# Minibinder variants against a dinitrogenase iron-molybdenum cofactor biosynthesis domain-containing protein

A phenylalanine on a loop is the most distinctive residue of this site on the target, a dinitrogenase iron-molybdenum cofactor biosynthesis domain-containing protein. The site also includes a tyrosine, a cysteine and several charged side chains.

Target sequence: MTIESYSFGKVVIDGERYTNDVIIFPDHVKNDWWRKEGHSLHPKDIAEVLDLRPDVLIVGTGAYGRMKVLPRTEDQIESNGIELIVQETEEACETYNEIAESKEATAALHLTC

Starting minibinder, 87 residues: SRRLLAGLSPDEAIEYLRRFLKEGAKPAPGDMAAYDALEFMNRELQRADDNPGITAADAVRRMDERFAGSGRMLAMYERFLAWLAQQ

Co-folded model of the target and the binder:
Amino acid sequence: MTIESYSFGKVVIDGERYTNDVIIFPDHVKNDWWRKEGHSLHPKDIAEVLDLRPDVLIVGTGAYGRMKVLPRTEDQIESNGIELIVQETEEACETYNEIAESKEATAALHLTC
Amino acid sequence: SRRLLAGLSPDEAIEYLRRFLKEGAKPAPGDMAAYDALEFMNRELQRADDNPGITAADAVRRMDERFAGSGRMLAMYERFLAWLAQQ
Repeated sequence: MTIESYSFGKVVIDGERYTNDVIIFPDHVKNDWWRKEGHSLHPKDIAEVLDLRPDVLIVGTGAYGRMKVLPRTEDQIESNGIELIVQETEEACETYNEIAESKEATAALHLTC
Repeated sequence: SRRLLAGLSPDEAIEYLRRFLKEGAKPAPGDMAAYDALEFMNRELQRADDNPGITAADAVRRMDERFAGSGRMLAMYERFLAWLAQQ
């Protein structure tokens, strides 16, 4: 999976445009990723990632960093042996493209604020 | 302000609005009304992108009409127009 572009509220991945929040898995994109608390990332919001146990999860926190990864969510990611990287979404996209070349990477991207 | 926007092609207007939302708006961290306005502007922009029969000019017109009834949203839209004038 390659992220071709990111702008406010839009990401293009492998030639496909997405305008809602996404999770990038090694073999597909989940394009209807919804969180009950839109500014907070809970363990349940990433249950499929926790079950997958990829090498790395990159979290994009939005263009203005408004989404927060809760300490309990961080703890669960790391206790499952997953390396966590948390960045604002533009930088997160660049990091995903670099890491996905050599590791099994996932990305959970908040596309707006 | 609206005259500058009307002089842009649909693709140019969309590009400027996306740039404004990403880097021009710069809402203060505690200004939740500003973040709400950015989310609304994004939803209107996505409607234009999702519907090939809707031009960027139509989407902007709809935002202009809808913002007329909301002081918070109108303020952010006026900031966009002022920002656009300086590009």

All structures and binding outcomes here are computed predictions, not measurements. Each mutant is made from, and compared with, the best design so far.

## 1. Leu38→Glu

Leu38, in the binder's third helix, rests against target Tyr64 and Cys113. From what the model says, Leu38→Glu likely diminishes binding greatly. No reliable pose emerges, perhaps because burying a carboxylate in this largely nonpolar patch is costly. Leucine stays.

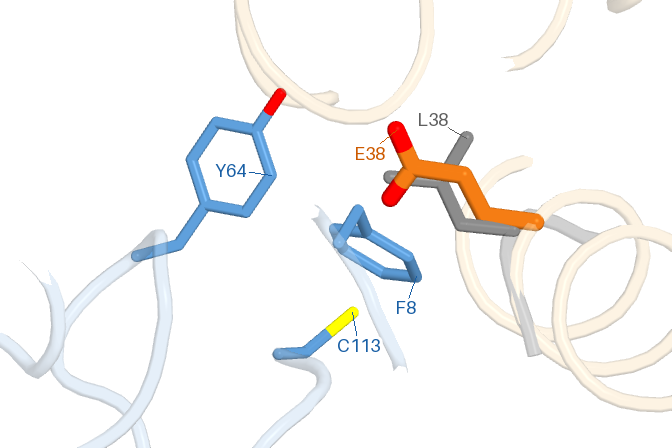
Leu38→Glu overlaid on the earlier pose, with the old side chain gray, the new one orange, and target Phe8, Tyr64 and Cys113 blue. Here and below, any dashes link polar atoms that lie close in one sampled model; the text follows the consensus of the predictions, so the two can differ.

## 2. Tyr35→Trp and Glu39→His

In the same helix, Tyr35 lies against target Tyr64, Arg66 and Cys113, while Glu39 hydrogen-bonds to target Thr112 and the Cys113 backbone. Swapping in tryptophan and histidine is predicted to leave a much weaker binder. The mutant cannot be placed confidently and is dropped. Added bulk or lost hydrogen bonds could be responsible.

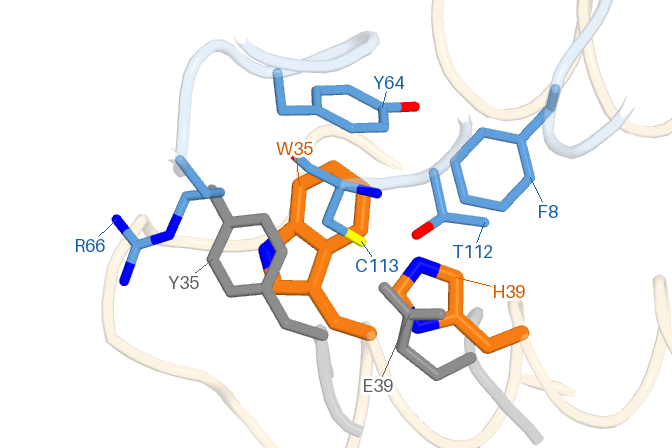
Tyr35→Trp and Glu39→His overlaid on the earlier pose, beside target Tyr64, Arg66, Thr112 and Cys113.

## 3. Leu21→Ala and Leu38→Phe

Leu21, in the binder's second helix, touches target Phe8 and hydrogen-bonds through its backbone to target Tyr64. Binder Leu38 meets target Tyr64 and Cys113. The predicted consequence for complex formation is a large loss. The pose is uncertain and the substitutions' effects cannot be separated. Neither is kept.

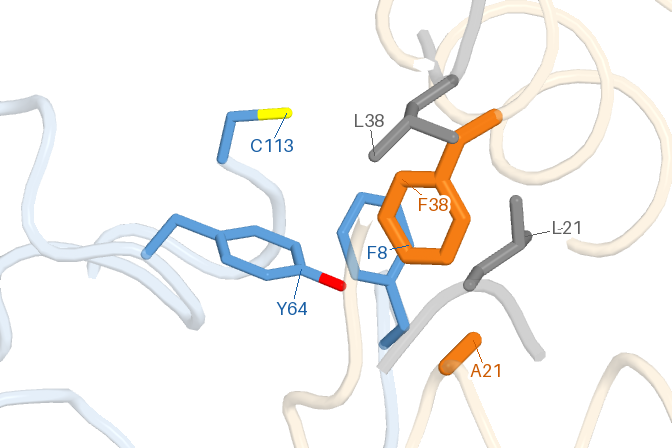
Leu21→Ala and Leu38→Phe overlaid on the earlier pose, beside target Phe8, Tyr64 and Cys113.

## 4. Ala25→Leu and Leu38→Phe

Leu38→Phe now accompanies a substitution at Ala25, a binder loop residue that grazes target Tyr64. Predicted affinity declines steeply, again without a dependable pose, so the starting design stands. Crowding by Phe38 would explain both mutants that carry it, though it is never tested alone.

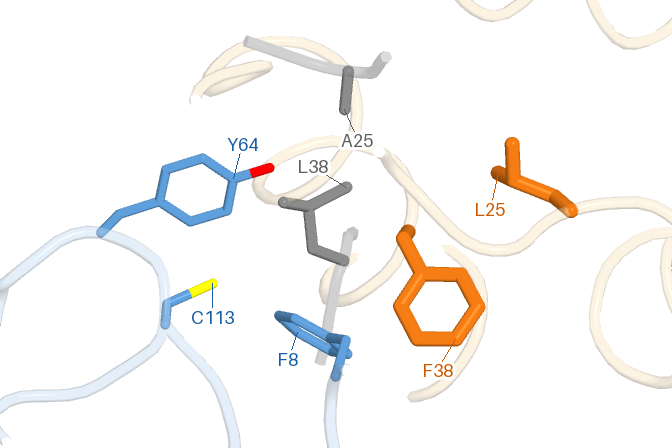
Ala25→Leu and Leu38→Phe with target Phe8, Tyr64 and Cys113.

## 5. Gln46→Val

Gln46, in the binder's third helix, leans on target Thr19. According to the model, Gln46→Val likely has little effect on binding. Valine only brushes Thr19, and binder Glu39 stops packing against target Thr112, suggesting that these contacts contribute little. Glutamine is retained.

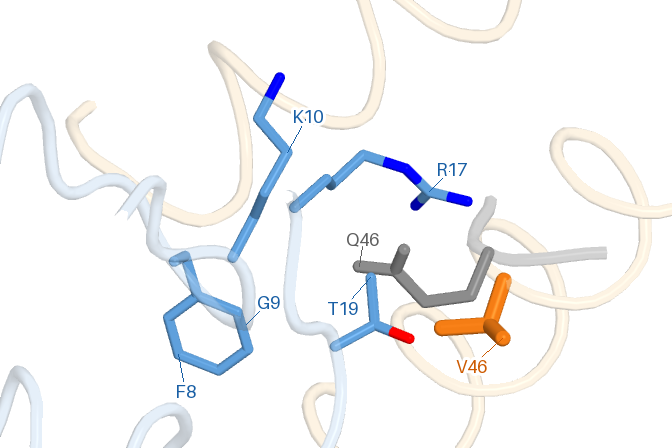
Gln46→Val with target Phe8, Arg17 and Thr19.

## 6. Leu17→Phe and Asn42→Tyr

Binder Leu17, in the second helix, has no lasting target contact, while Asn42, in the third, touches target Phe8. Swapping in the aromatic pair is expected to give a much stronger binder, and this becomes the best design so far.

Both rings meet Phe8. Tyr42 also covers target Gly9 and Thr112 and hydrogen-bonds to the Gly9 backbone. Binder Arg18 gains a hydrogen bond to target Ser7, while binder Leu21 and Lys22 lose their polar links to the target. Fuller burial of the Phe8 loop plausibly drives the gain, but the credit belongs to the pair.

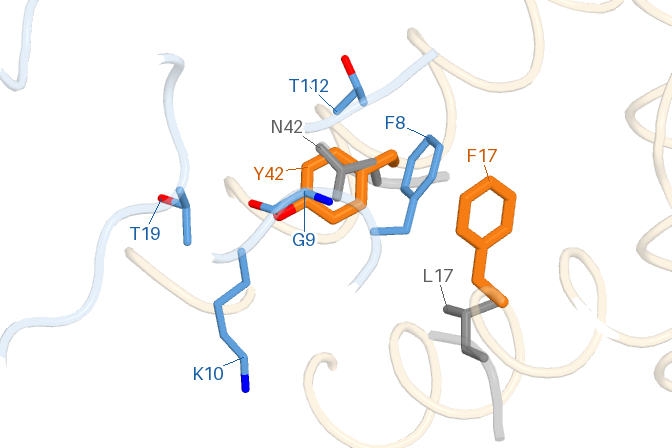
Leu17→Phe and Asn42→Tyr with target Phe8, Gly9 and Thr112.

## 7. Lys26→Phe and Met32→Asp

Lys26, in a binder loop, lies against target Tyr64, and Met32, in the third helix, scarcely reaches target Arg66. The computed consequence for complex formation is a gain, and both substitutions carry forward. Asp32 forms a salt bridge with Arg66. Phe26 makes no persistent contact, and binder Pro27 settles against Tyr64. The charge pair is the likeliest explanation, although it is not isolated.

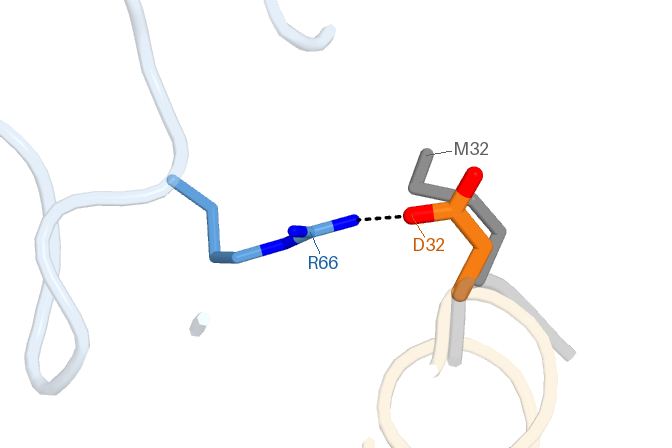
Met32→Asp with target Arg66.

## 8. Ala25→Leu and Tyr42→Lys

Binder Ala25 now has no regular target contact, whereas Tyr42 covers target Phe8, Gly9 and Thr112. Modelled affinity falls far below that of the best design so far, and the mutant is discarded. Leu25 gains no contact. Lys42 reaches the same residues as tyrosine but hydrogen-bonds to the backbone of target Thr19 instead of Gly9. A flexible, charged chain probably replaces the ring poorly, though Leu25 may also contribute.

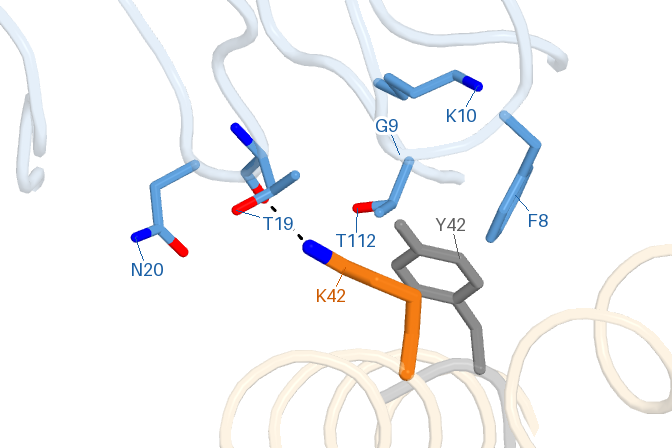
Tyr42→Lys with target Phe8, Gly9, Thr19 and Thr112.

## 9. Glu39→Met and Asp49→Gly

In the binder's third helix, Glu39 hydrogen-bonds to target Thr112, and Asp49 pairs with target Arg17. From what the model says, these substitutions likely weaken binding sharply. Met39 touches target Phe8, Thr112 and Cys113, but both polar links vanish, and binder Phe17 and Arg18 no longer press on Phe8. The new packing apparently cannot compensate, and glycine may also loosen the helix. Both acids stay.

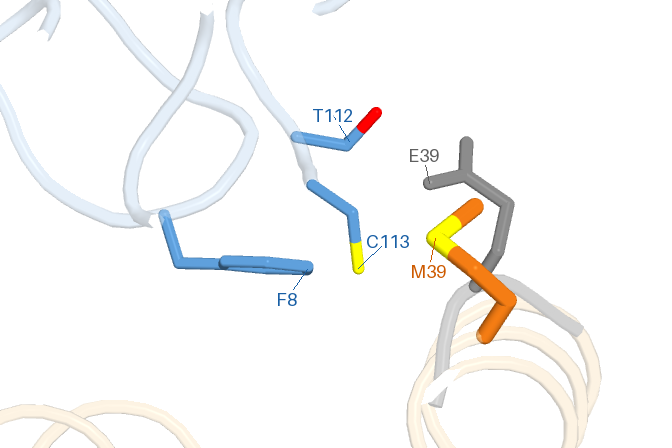
Glu39→Met with target Phe8, Thr112 and Cys113.

## 10. Leu21→Ala

Binder Leu21, still against target Phe8, now changes alone. Swapping in alanine is predicted to make a stronger binder, the new best design so far.

Ala21 keeps the Phe8 contact and restores the backbone hydrogen bond to target Tyr64. Binder Glu15 and Lys22 form salt bridges with target Lys10 and Glu90, respectively. The smaller side chain probably lets the second helix seat better. This also points to Phe38 as the problem in mutant 3, although the surrounding sequence differs.

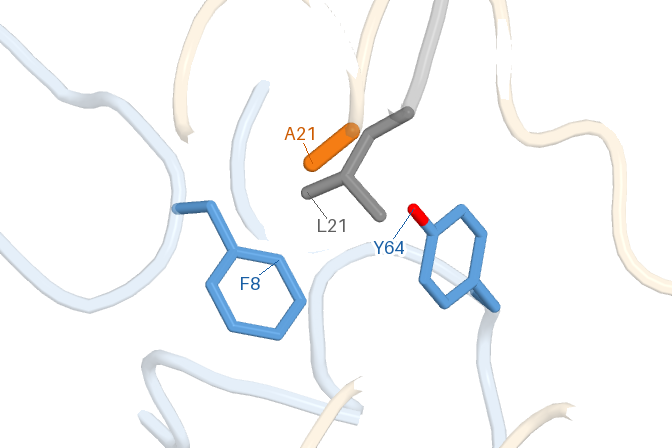
Leu21→Ala with target Phe8 and Tyr64.

## 11. Arg18→Met and Lys22→Ile

Binder Arg18 lies along target Ser7, Phe8 and Lys10 and hydrogen-bonds to the Phe8 backbone, despite nearby positive charges. Binder Lys22 pairs with target Glu90. For complex formation, the prediction is a heavy loss. Met18 touches only Lys10, and Ile22 trades the salt bridge for contact with Phe8. The lost polar interactions seem to outweigh any relief from charge repulsion, and neither substitution is kept.

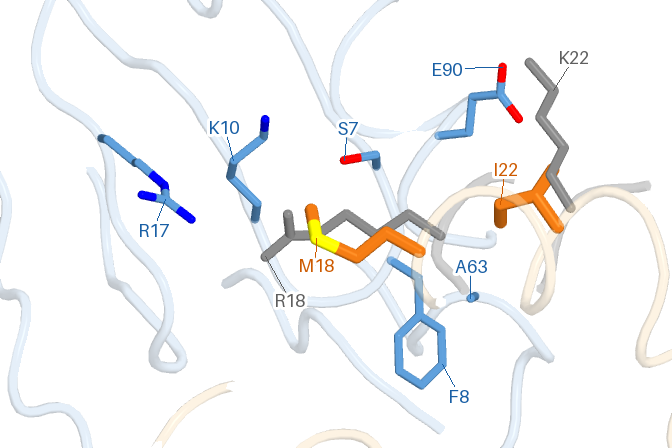
Arg18→Met and Lys22→Ile with target Ser7, Phe8, Lys10 and Glu90.

## 12. Phe17→Met

Binder Phe17 sits against target Phe8. With methionine, predicted affinity shows no real departure from the best design so far, which keeps phenylalanine. Met17 only skims Phe8, so this ring appears dispensable, hinting that Tyr42 matters more in mutant 6.

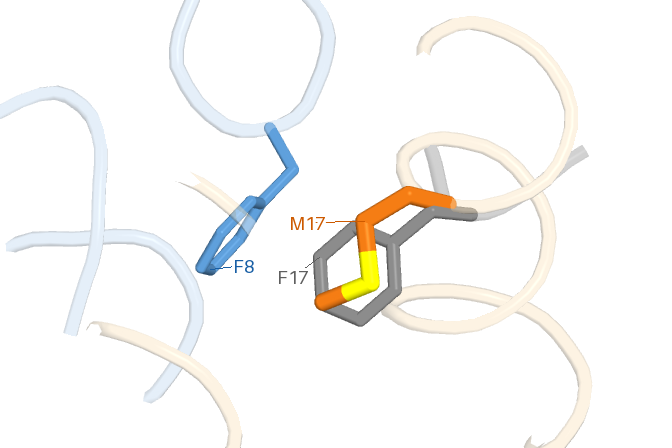
Phe17→Met with target Phe8.

## 13. Lys22→Tyr

Binder Lys22, the partner of target Glu90, is replaced alone. The model indicates that Lys22→Tyr likely reduces binding severely. Tyrosine finds no stable contact and the binder shifts position, suggesting that the salt bridge helps hold this arrangement. Lysine stays.

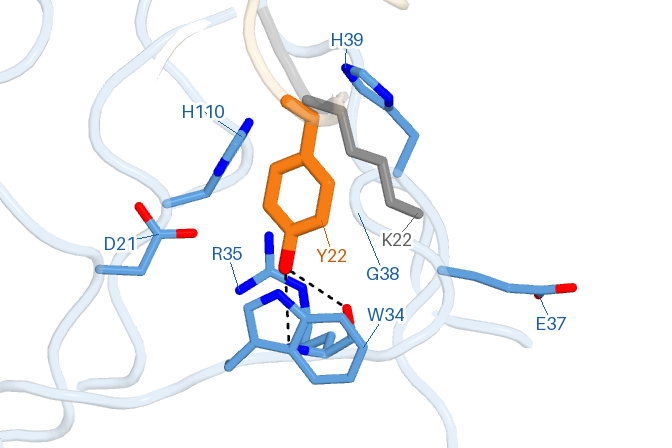
Lys22→Tyr with the old binder overlaid on the new pose, showing target Asp21, Trp34, Arg35 and His110.

## 14. Tyr35→Leu

Binder Tyr35 contacts target Tyr64, Arg66 and Cys113. Swapping in leucine is expected to leave about as good a binder, and it is not adopted. Leu35 reaches the same residues, while binder Asp36 gains a salt bridge to Arg66 and binder Leu38 loses Cys113. Nonpolar packing here seems not to require a ring.

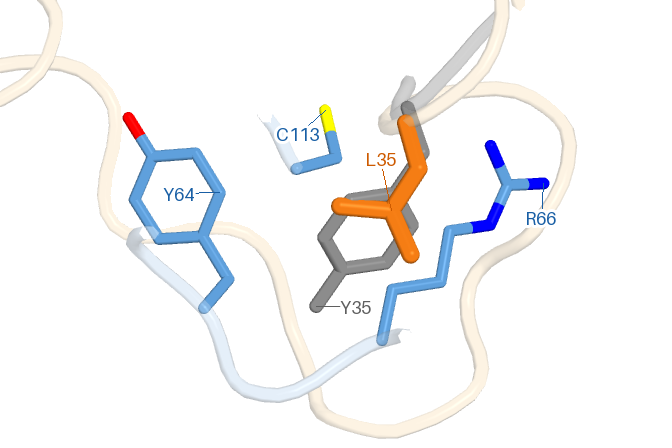
Tyr35→Leu with target Tyr64, Arg66 and Cys113.

## 15. Tyr42→Asn and Gly71→Pro

Binder Tyr42 spans target Phe8, Gly9 and Thr112, while Gly71, in the fifth helix, makes no sustained target contact. The modelled consequence for complex formation is a loss, so both are retained. Asn42 touches only Thr112 and lacks the Gly9 hydrogen bond. That could explain the decline, but proline may also disturb its helix.

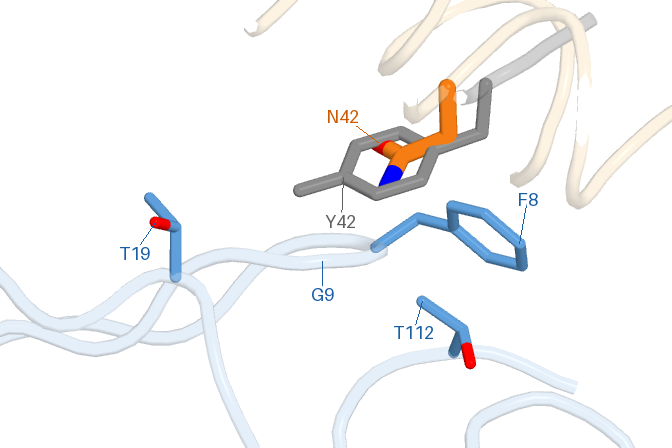
Tyr42→Asn with target Phe8, Gly9, Thr19 and Thr112.

## 16. Asp11→Glu and Ala21→Val

In the binder's second helix, Asp11 has no consistent target contact, and Ala21 meets target Phe8 and Tyr64. Predicted affinity declines from the best design so far, and the mutant is set aside. Glu11 remains unengaged. Val21 keeps the backbone hydrogen bond and adds packing against Tyr64, but binder Leu38 and Glu39 stop packing against target Cys113. The branched side chain may nudge the binder out of place, though Glu11 cannot be excluded.

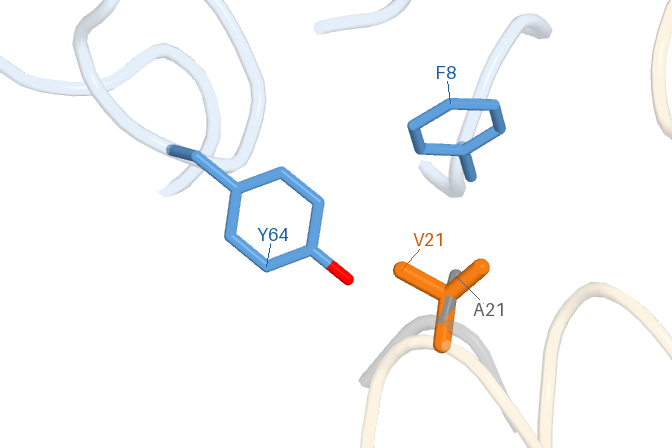
Ala21→Val with target Phe8 and Tyr64.

## The overall best design and what the target wants

Mutant 10 is the overall best and is predicted to bind far better than the start. It carries Leu17→Phe, Leu21→Ala, Lys26→Phe, Met32→Asp and Asn42→Tyr.

Final sequence: SRRLLAGLSPDEAIEYFRRFAKEGAFPAPGDDAAYDALEFMYRELQRADDNPGITAADAVRRMDERFAGSGRMLAMYERFLAWLAQQ

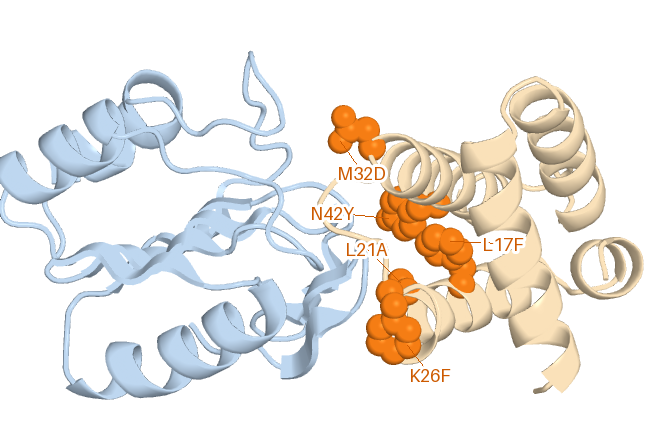
The final complex, with the target pale blue, the binder pale orange, and side chains that differ from the start as orange spheres.

The predictions favor a binder that fits closely around target Phe8 and Tyr64. At Phe8, that means a small alanine at binder position 21 and a tyrosine at 42 that also bonds to the target's Gly9 backbone. Against target Tyr64 and Cys113, they favor leucine at 38 and either tyrosine or leucine at 35. Position 17 tolerates methionine, and 46 tolerates valine.

Around this core, the favored design pairs binder Lys22 with target Glu90. With less direct support, it also matches binder Glu15, Asp32 and Asp49 to target Lys10, Arg66 and Arg17, and keeps the hydrogen bonds from binder Arg18 and Glu39.

The clearest things to avoid are glutamate at 38 and tyrosine at 22, and leucine at 21 is less favorable than alanine. Paired substitutions also argue against phenylalanine at 38, valine at 21, removing the ring at 42, and trading the polar contacts for nonpolar ones.